User: The target is a DUF6415 family natural product biosynthesis protein from Streptomyces fradiae, possibly just one domain of it: MATVIHDSTQRPSGTGTPDDSTLRRALVGLRRSWASERIGSQVYEDLETVLSPFERPGMDQICDIVERFRETATTLVEVVPHLVQPYPADTMLRLCGVSAEHPPARDAHGHARRLAVTILAVLDLAGDVR

The starting binder is a nanobody: EVQLQASGGGLVQAGGSLRLSCAASRSISSFVFMGWYRQAPGKQRELVASIPRNGITLYPDSVKGRFAISRDNAENTVYLQMNSLKPEDTAVYYCNTMLRGGGSFWGQGTQVTVSS

The two are predicted to dock like this:
Amino acid sequence: MATVIHDSTQRPSGTGTPDDSTLRRALVGLRRSWASERIGSQVYEDLETVLSPFERPGMDQICDIVERFRETATTLVEVVPHLVQPYPADTMLRLCGVSAEHPPARDAHGHARRLAVTILAVLDLAGDVR
Amino acid sequence: EVQLQASGGGLVQAGGSLRLSCAASRSISSFVFMGWYRQAPGKQRELVASIPRNGITLYPDSVKGRFAISRDNAENTVYLQMNSLKPEDTAVYYCNTMLRGGGSFWGQGTQVTVSS
Repeated sequence: MATVIHDSTQRPSGTGTPDDSTLRRALVGLRRSWASERIGSQVYEDLETVLSPFERPGMDQICDIVERFRETATTLVEVVPHLVQPYPADTMLRLCGVSAEHPPARDAHGHARRLAVTILAVLDLAGDVR
Repeated sequence: EVQLQASGGGLVQAGGSLRLSCAASRSISSFVFMGWYRQAPGKQRELVASIPRNGITLYPDSVKGRFAISRDNAENTVYLQMNSLKPEDTAVYYCNTMLRGGGSFWGQGTQVTVSS
């Protein structure tokens, strides 16, 4: 019997927030971004909204968040070549692809999550750069 | 506010080559990145090449080594060179650009058909 599940060791969905280290890295990455004044605190809130297992953002909210994520993505495309070595080609390909997508409505939440995870991955790579 | 015109599609035999063009109504040097996507019937649109402003070219494994994206700033045009074409490359091909601020603009598609 896999009472192993009750270890709750792999229960990230049981906490109310996504991975705290992921959020912290996002904060550091945005503070290092020249554009962070306009989108810094809002991006953190948007990432929590999309990634939290306890939030059910509506369609209008998702659309607004995705537009702000696209702005963040264009900033990251411009700054990552100066911040991250070696250039993270696979992650950047994913960022470019997901940010340009216009999914059907039934896939809007899934798309927003993929974009959020990809932005966090890029921010994590940039989080300790100096 | 950005218009993109994709052209150069057609019918080609497997193993053949084709070059697509995407002409822009604005200087392409101002775009943050440009890309080529394709959509086969009944499938989701998928990215097959991207060229961020830094000039690095990016490809998924399915086309790596066969497709090459390039740009010509003087002609405001982005190209997709497709070599060693396979029937599974049959799709409508679209070009896209992203401007600073997140605006995303798409061209009309051009049909590529690869016969066996």

How does it sit?

Reply: It lies against a mostly helical surface. Every structure and outcome here comes from computation, not measurement. Numbering runs sequentially along each chain, without an antibody scheme.

The binder's CDR1 covers the target's T74, V77, E78 and C96, while CDR2 reaches V77, E78, P81 and the stretch from Y87 to L93. CDR3 meets R70, T74, E78 and S99. In the framework, binder L47 and P60 rest on target L93, and binder W106 on target A100.

User: Binder S30, in CDR1, has no stable contact with the target. What's the verdict on S to T at position 30?

Reply: Neutral, with predicted binding about unchanged. Threonine makes no lasting contact either, so its extra methyl probably has nothing to engage. The starting design remains the incumbent.

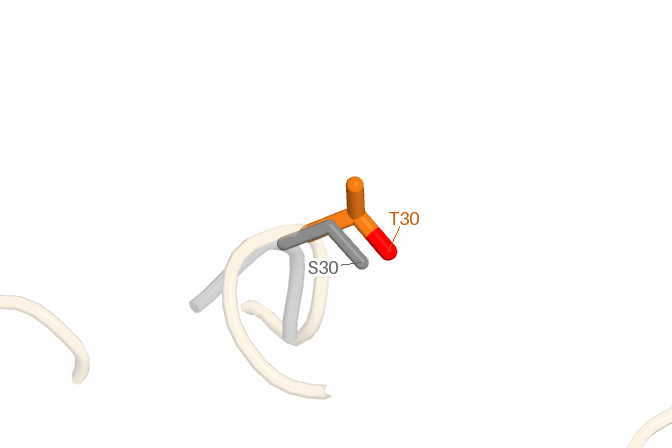
S to T at position 30, with the old side chain gray, the new one orange and no target residue near enough to appear in blue. Only one of the repeated predictions is pictured each time, with dashes for its possible hydrogen bonds; only those that persist from model to model count as bonds in the text.

User: Binder N54, in CDR2, rests against target P81. Predict how N to V at position 54 affects complex formation.

Reply: Complex formation is predicted to be favoured, and this candidate becomes the incumbent. Valine still meets P81, while binder W106 gains a hydrogen bond to the backbone of target A100. That distant bond suggests a small shift in seating, so the benefit may not be local.

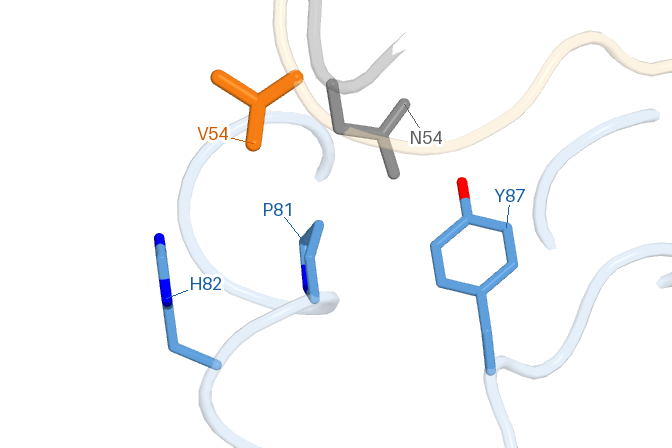
N to V at position 54, with target P81, H82 and Y87.

User: Binder I56, also in CDR2, leans on target Y87. Verdict on I to V at position 56?

Reply: Neutral in the prediction, so isoleucine stays. Valine also reaches Y87, suggesting that a shorter side chain with the same branching near the backbone is enough.

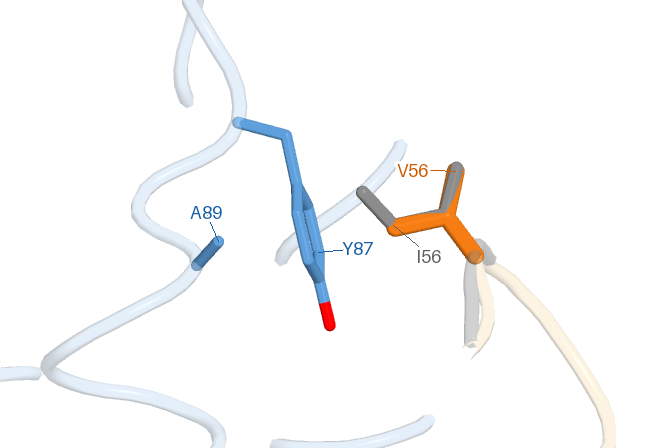
I to V at position 56, with target Y87 and A89.

User: In CDR3, binder S104 hydrogen-bonds to the backbone of target A100. Would a candidate with S to V at position 104 beat the incumbent?

Reply: Probably not; it is predicted to fall short. Valine touches target R70 and A100, but the hydrogen bond disappears. Binder V32 also loses target E78, and binder M98 loses A100. Nonpolar contact seems a poor trade for serine's hydroxyl here.

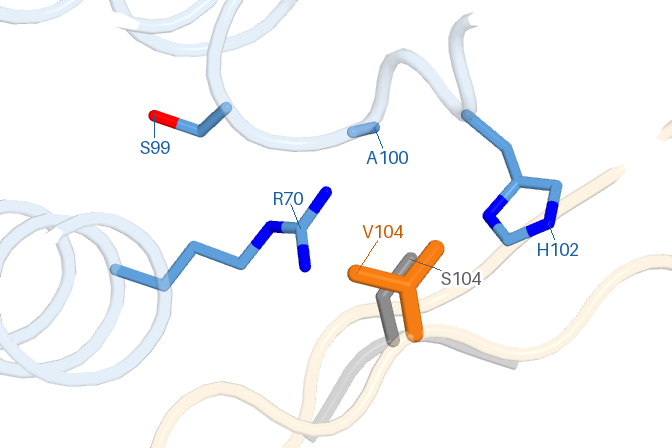
S to V at position 104, with target R70, S99, A100 and H102.

User: Binder V54 sits against target P81. What's the verdict on V to T at position 54?

Reply: Strongly unfavourable, with much weaker predicted binding. Threonine keeps P81 and binder Y37 picks up target A100, but binder V32 and M98 lose target E78 and A100, respectively. The mutation may unsettle the wider fit, though the local contact doesn't explain so large a drop.

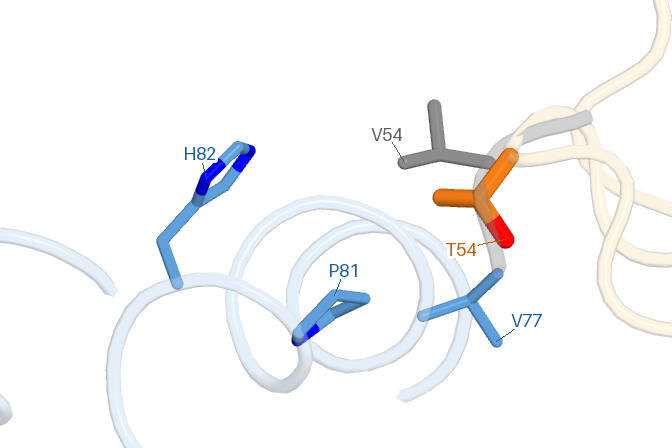
V to T at position 54, with target V77, P81 and H82.

User: Binder R100, in CDR3, forms a salt bridge with target E78. What does R to L at position 100 do to complex formation?

Reply: Complex formation is predicted to be heavily disfavoured. Leucine only grazes target T74, and the salt bridge is gone. A shorter, uncharged side chain cannot pair with glutamate, which likely accounts for the loss.

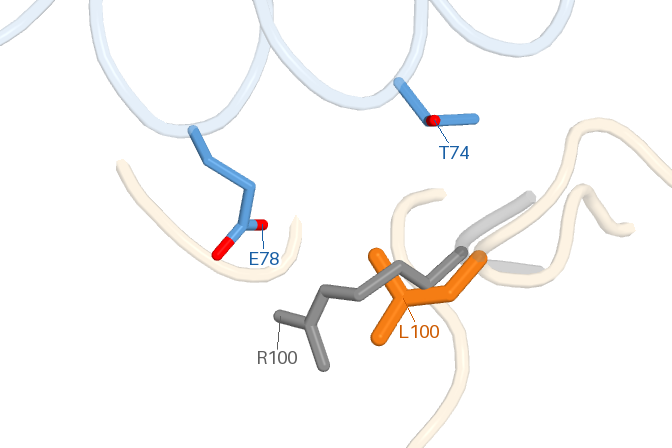
R to L at position 100, with target T74 and E78.

User: Binder V32, in CDR1, nestles against target T74, V77 and E78. Verdict on V to T at position 32?

Reply: Predicted to be neutral. Threonine has nearly valine's shape and keeps the same neighbours, so this spot appears to tolerate a hydroxyl. The incumbent keeps valine.

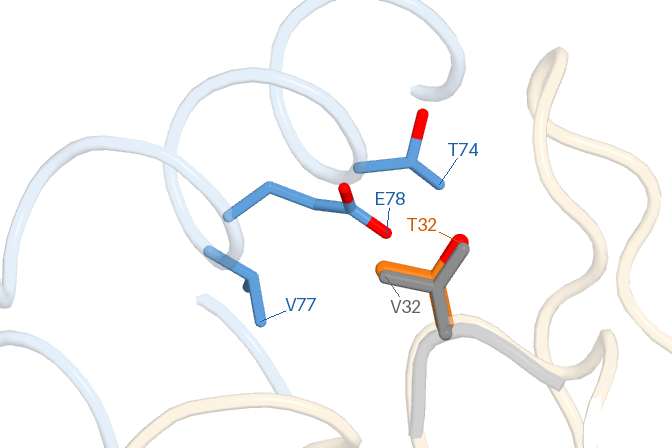
V to T at position 32, with target T74, V77 and E78.

User: With valine there meeting target T74, V77 and E78, would V to A at position 32 outdo the incumbent?

Reply: Probably not; the two are predicted to be about even, and valine stays. Alanine retains only T74, so valine's contacts with V77 and E78 apparently contribute little.

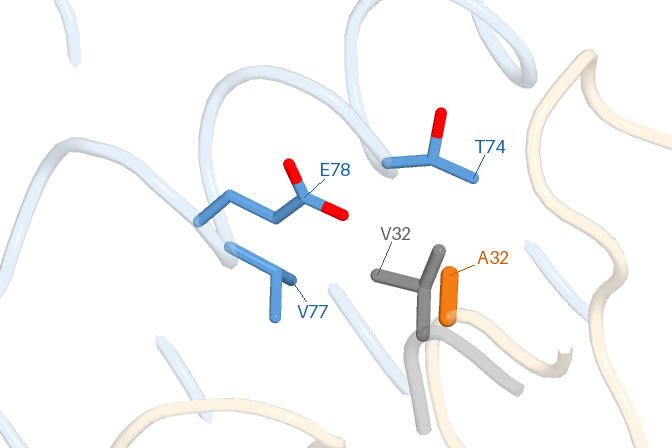
V to A at position 32, with target T74, V77 and E78.

User: Next door, binder F33 spans target V77 and C96. What's the verdict on F to L at position 33?

Reply: Unfavourable, with weaker binding expected. Leucine holds C96 but loses V77, and binder S104 loses its hydrogen bond to target A100. Being hydrophobic seems insufficient without the ring's breadth.

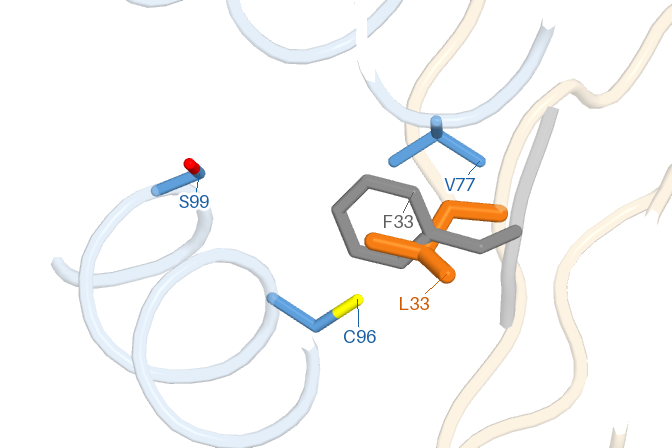
F to L at position 33, with target V77, C96 and S99.

User: Binder R53, in CDR2, has its own salt bridge to target E78. Predict the effect of R to N at position 53.

Reply: Complex formation is predicted to be favoured, giving a new incumbent with both N53 and V54. Asparagine hydrogen-bonds to E78 and sits snugly against it. Since binder R100 already supplies a positive charge there, a compact neutral partner may fit better than another long cation.

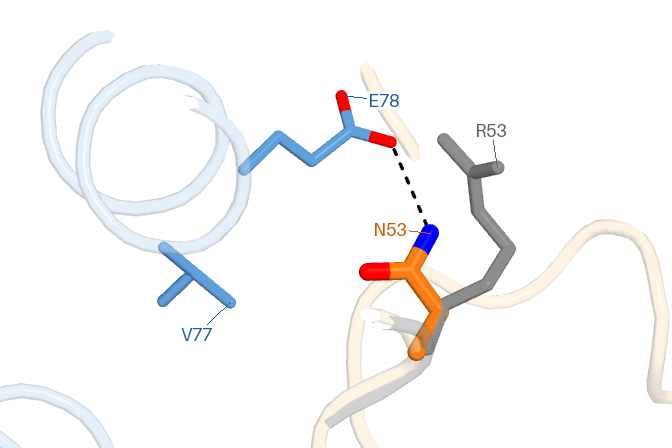
R to N at position 53, with target V77 and E78.

User: Binder F33 still bridges target V77 and C96. Verdict on F to M at position 33?

Reply: Severely detrimental, by prediction. Methionine keeps V77 but loses C96. Binder Y37 gains contact with target A100 yet loses a hydrogen bond to the backbone of target G97. Binder N53 loses its hydrogen bond to target E78, and binder M98 slips off A100. Neither leucine nor methionine spans the gap, so the rigid ring probably helps seat the surrounding interface.

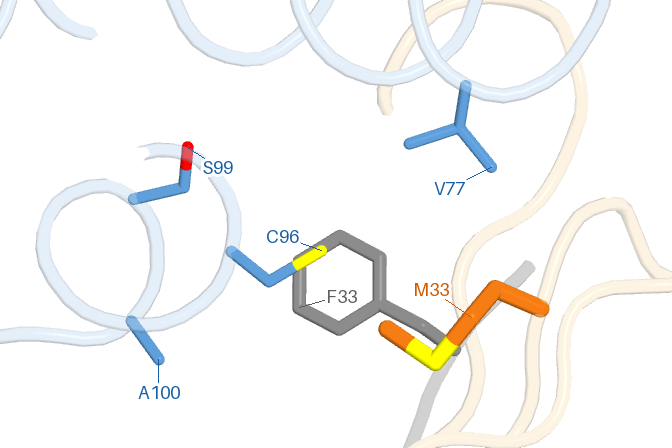
F to M at position 33, with target V77, C96, S99 and A100.

User: Binder L58, in CDR2, lies against target A89, M92 and L93. If built, would a candidate with L to V at position 58 bind better than the incumbent?

Reply: Probably not; it is predicted to fall far short. No reliable binding arrangement emerges, so its contacts can't be read. Valine may simply be too short to fill this hydrophobic patch.

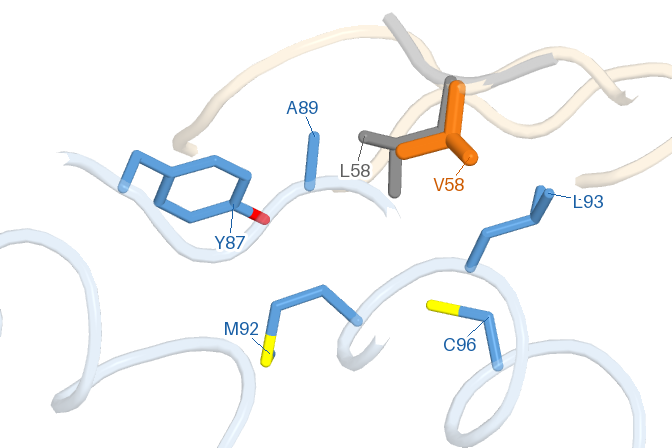
L to V at position 58, overlaid on the earlier design's pose, with target Y87, A89, M92, L93 and C96.

User: Binder V54 touches target P81. What's the verdict on V to N at position 54, restoring the original residue alongside N53?

Reply: Neutral, with predicted binding much the same, so valine stays. Asparagine also touches P81. Valine's earlier advantage came beside R53, so it may depend on its neighbour. With asparagine tolerated, polarity alone cannot explain threonine's poor showing.

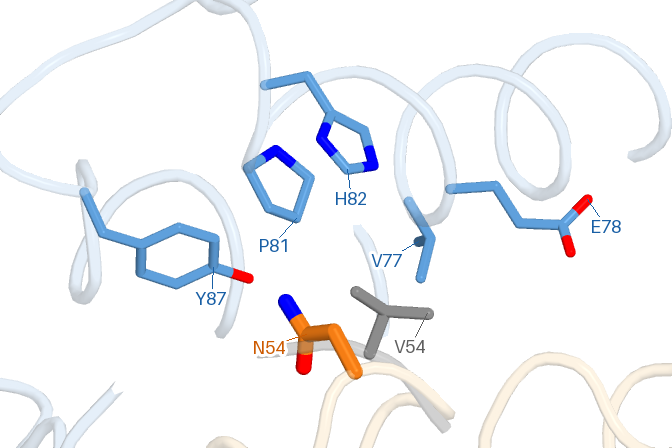
V to N at position 54, with target V77, E78, P81, H82 and Y87.

User: Binder Y59, in CDR2, only brushes target L93. How does Y to W at position 59 affect complex formation?

Reply: Complex formation is predicted to be strongly disfavoured, and the candidate cannot be placed on the target with confidence. The larger ring might disturb neighbouring binder L58 and P60, but tyrosine's faint contact doesn't explain the result.

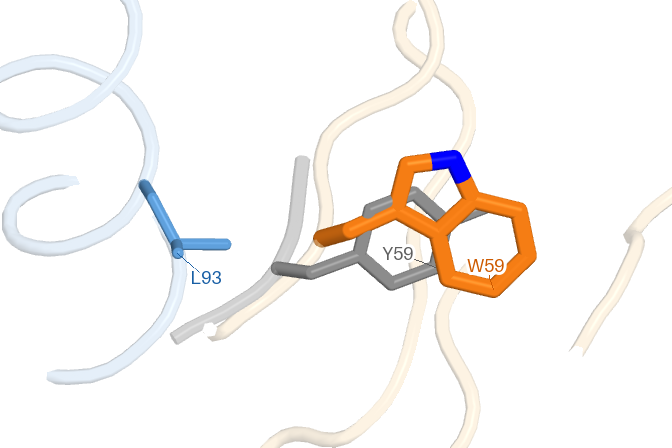
Y to W at position 59, with target L93.

User: Binder I56 still rests on target Y87. Verdict on I to L at position 56?

Reply: Detrimental in the prediction, so isoleucine stays. Leucine also touches Y87, leaving the contacts uninformative. Isoleucine and valine both branch at the beta carbon and leucine branches farther out, which suggests that shape matters here.

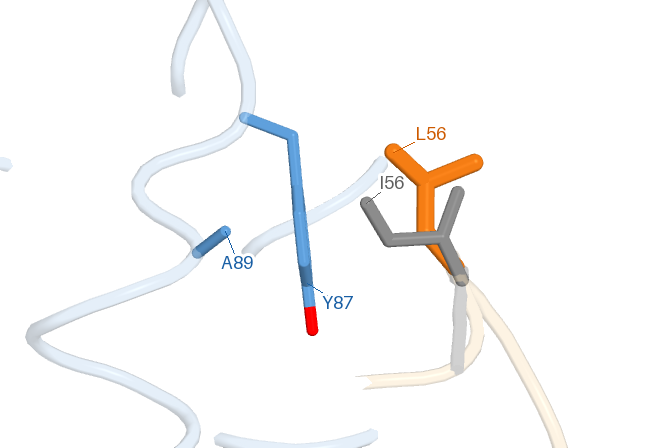
I to L at position 56, with target Y87 and A89.

User: Which design comes out best?

Reply: The one combining N to V at position 54 with R to N at position 53: EVQLQASGGGLVQAGGSLRLSCAASRSISSFVFMGWYRQAPGKQRELVASIPNVGITLYPDSVKGRFAISRDNAENTVYLQMNSLKPEDTAVYYCNTMLRGGGSFWGQGTQVTVSS

It is predicted to bind far better than the start, with moderate confidence in the modelled interface.

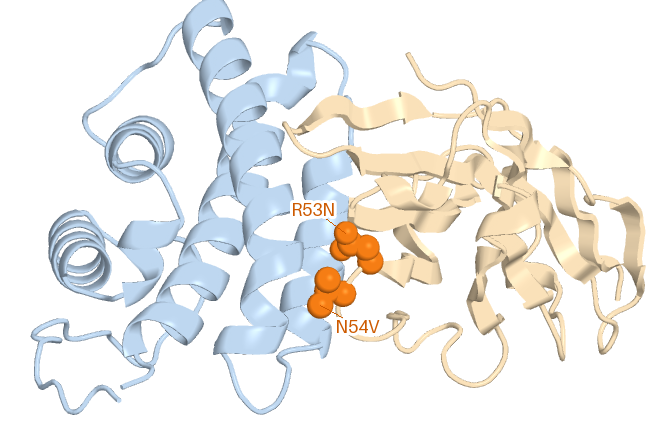
The final complex, with the target pale blue, the binder pale orange and the side chains that differ from the start as orange spheres.

User: What does this target want from a binder?

Reply: The predictions favour hydrophobic side chains of particular shapes: phenylalanine at binder position 33 across target V77 and C96, leucine at 58 against target A89, M92 and L93, and isoleucine or valine at 56 on target Y87. For target E78, they favour a positive arginine at binder position 100 and a neutral asparagine at 53. Serine at binder position 104 suits the backbone of target A100.

Binder positions 30 and 32 tolerate the small residues tried, and 54 accepts valine or asparagine beside N53. The predictions argue against leucine or methionine at binder position 33, threonine at 54, leucine at 56, shortening 58, enlarging 59, and replacing the charge at 100 or the hydroxyl at 104 with a nonpolar group.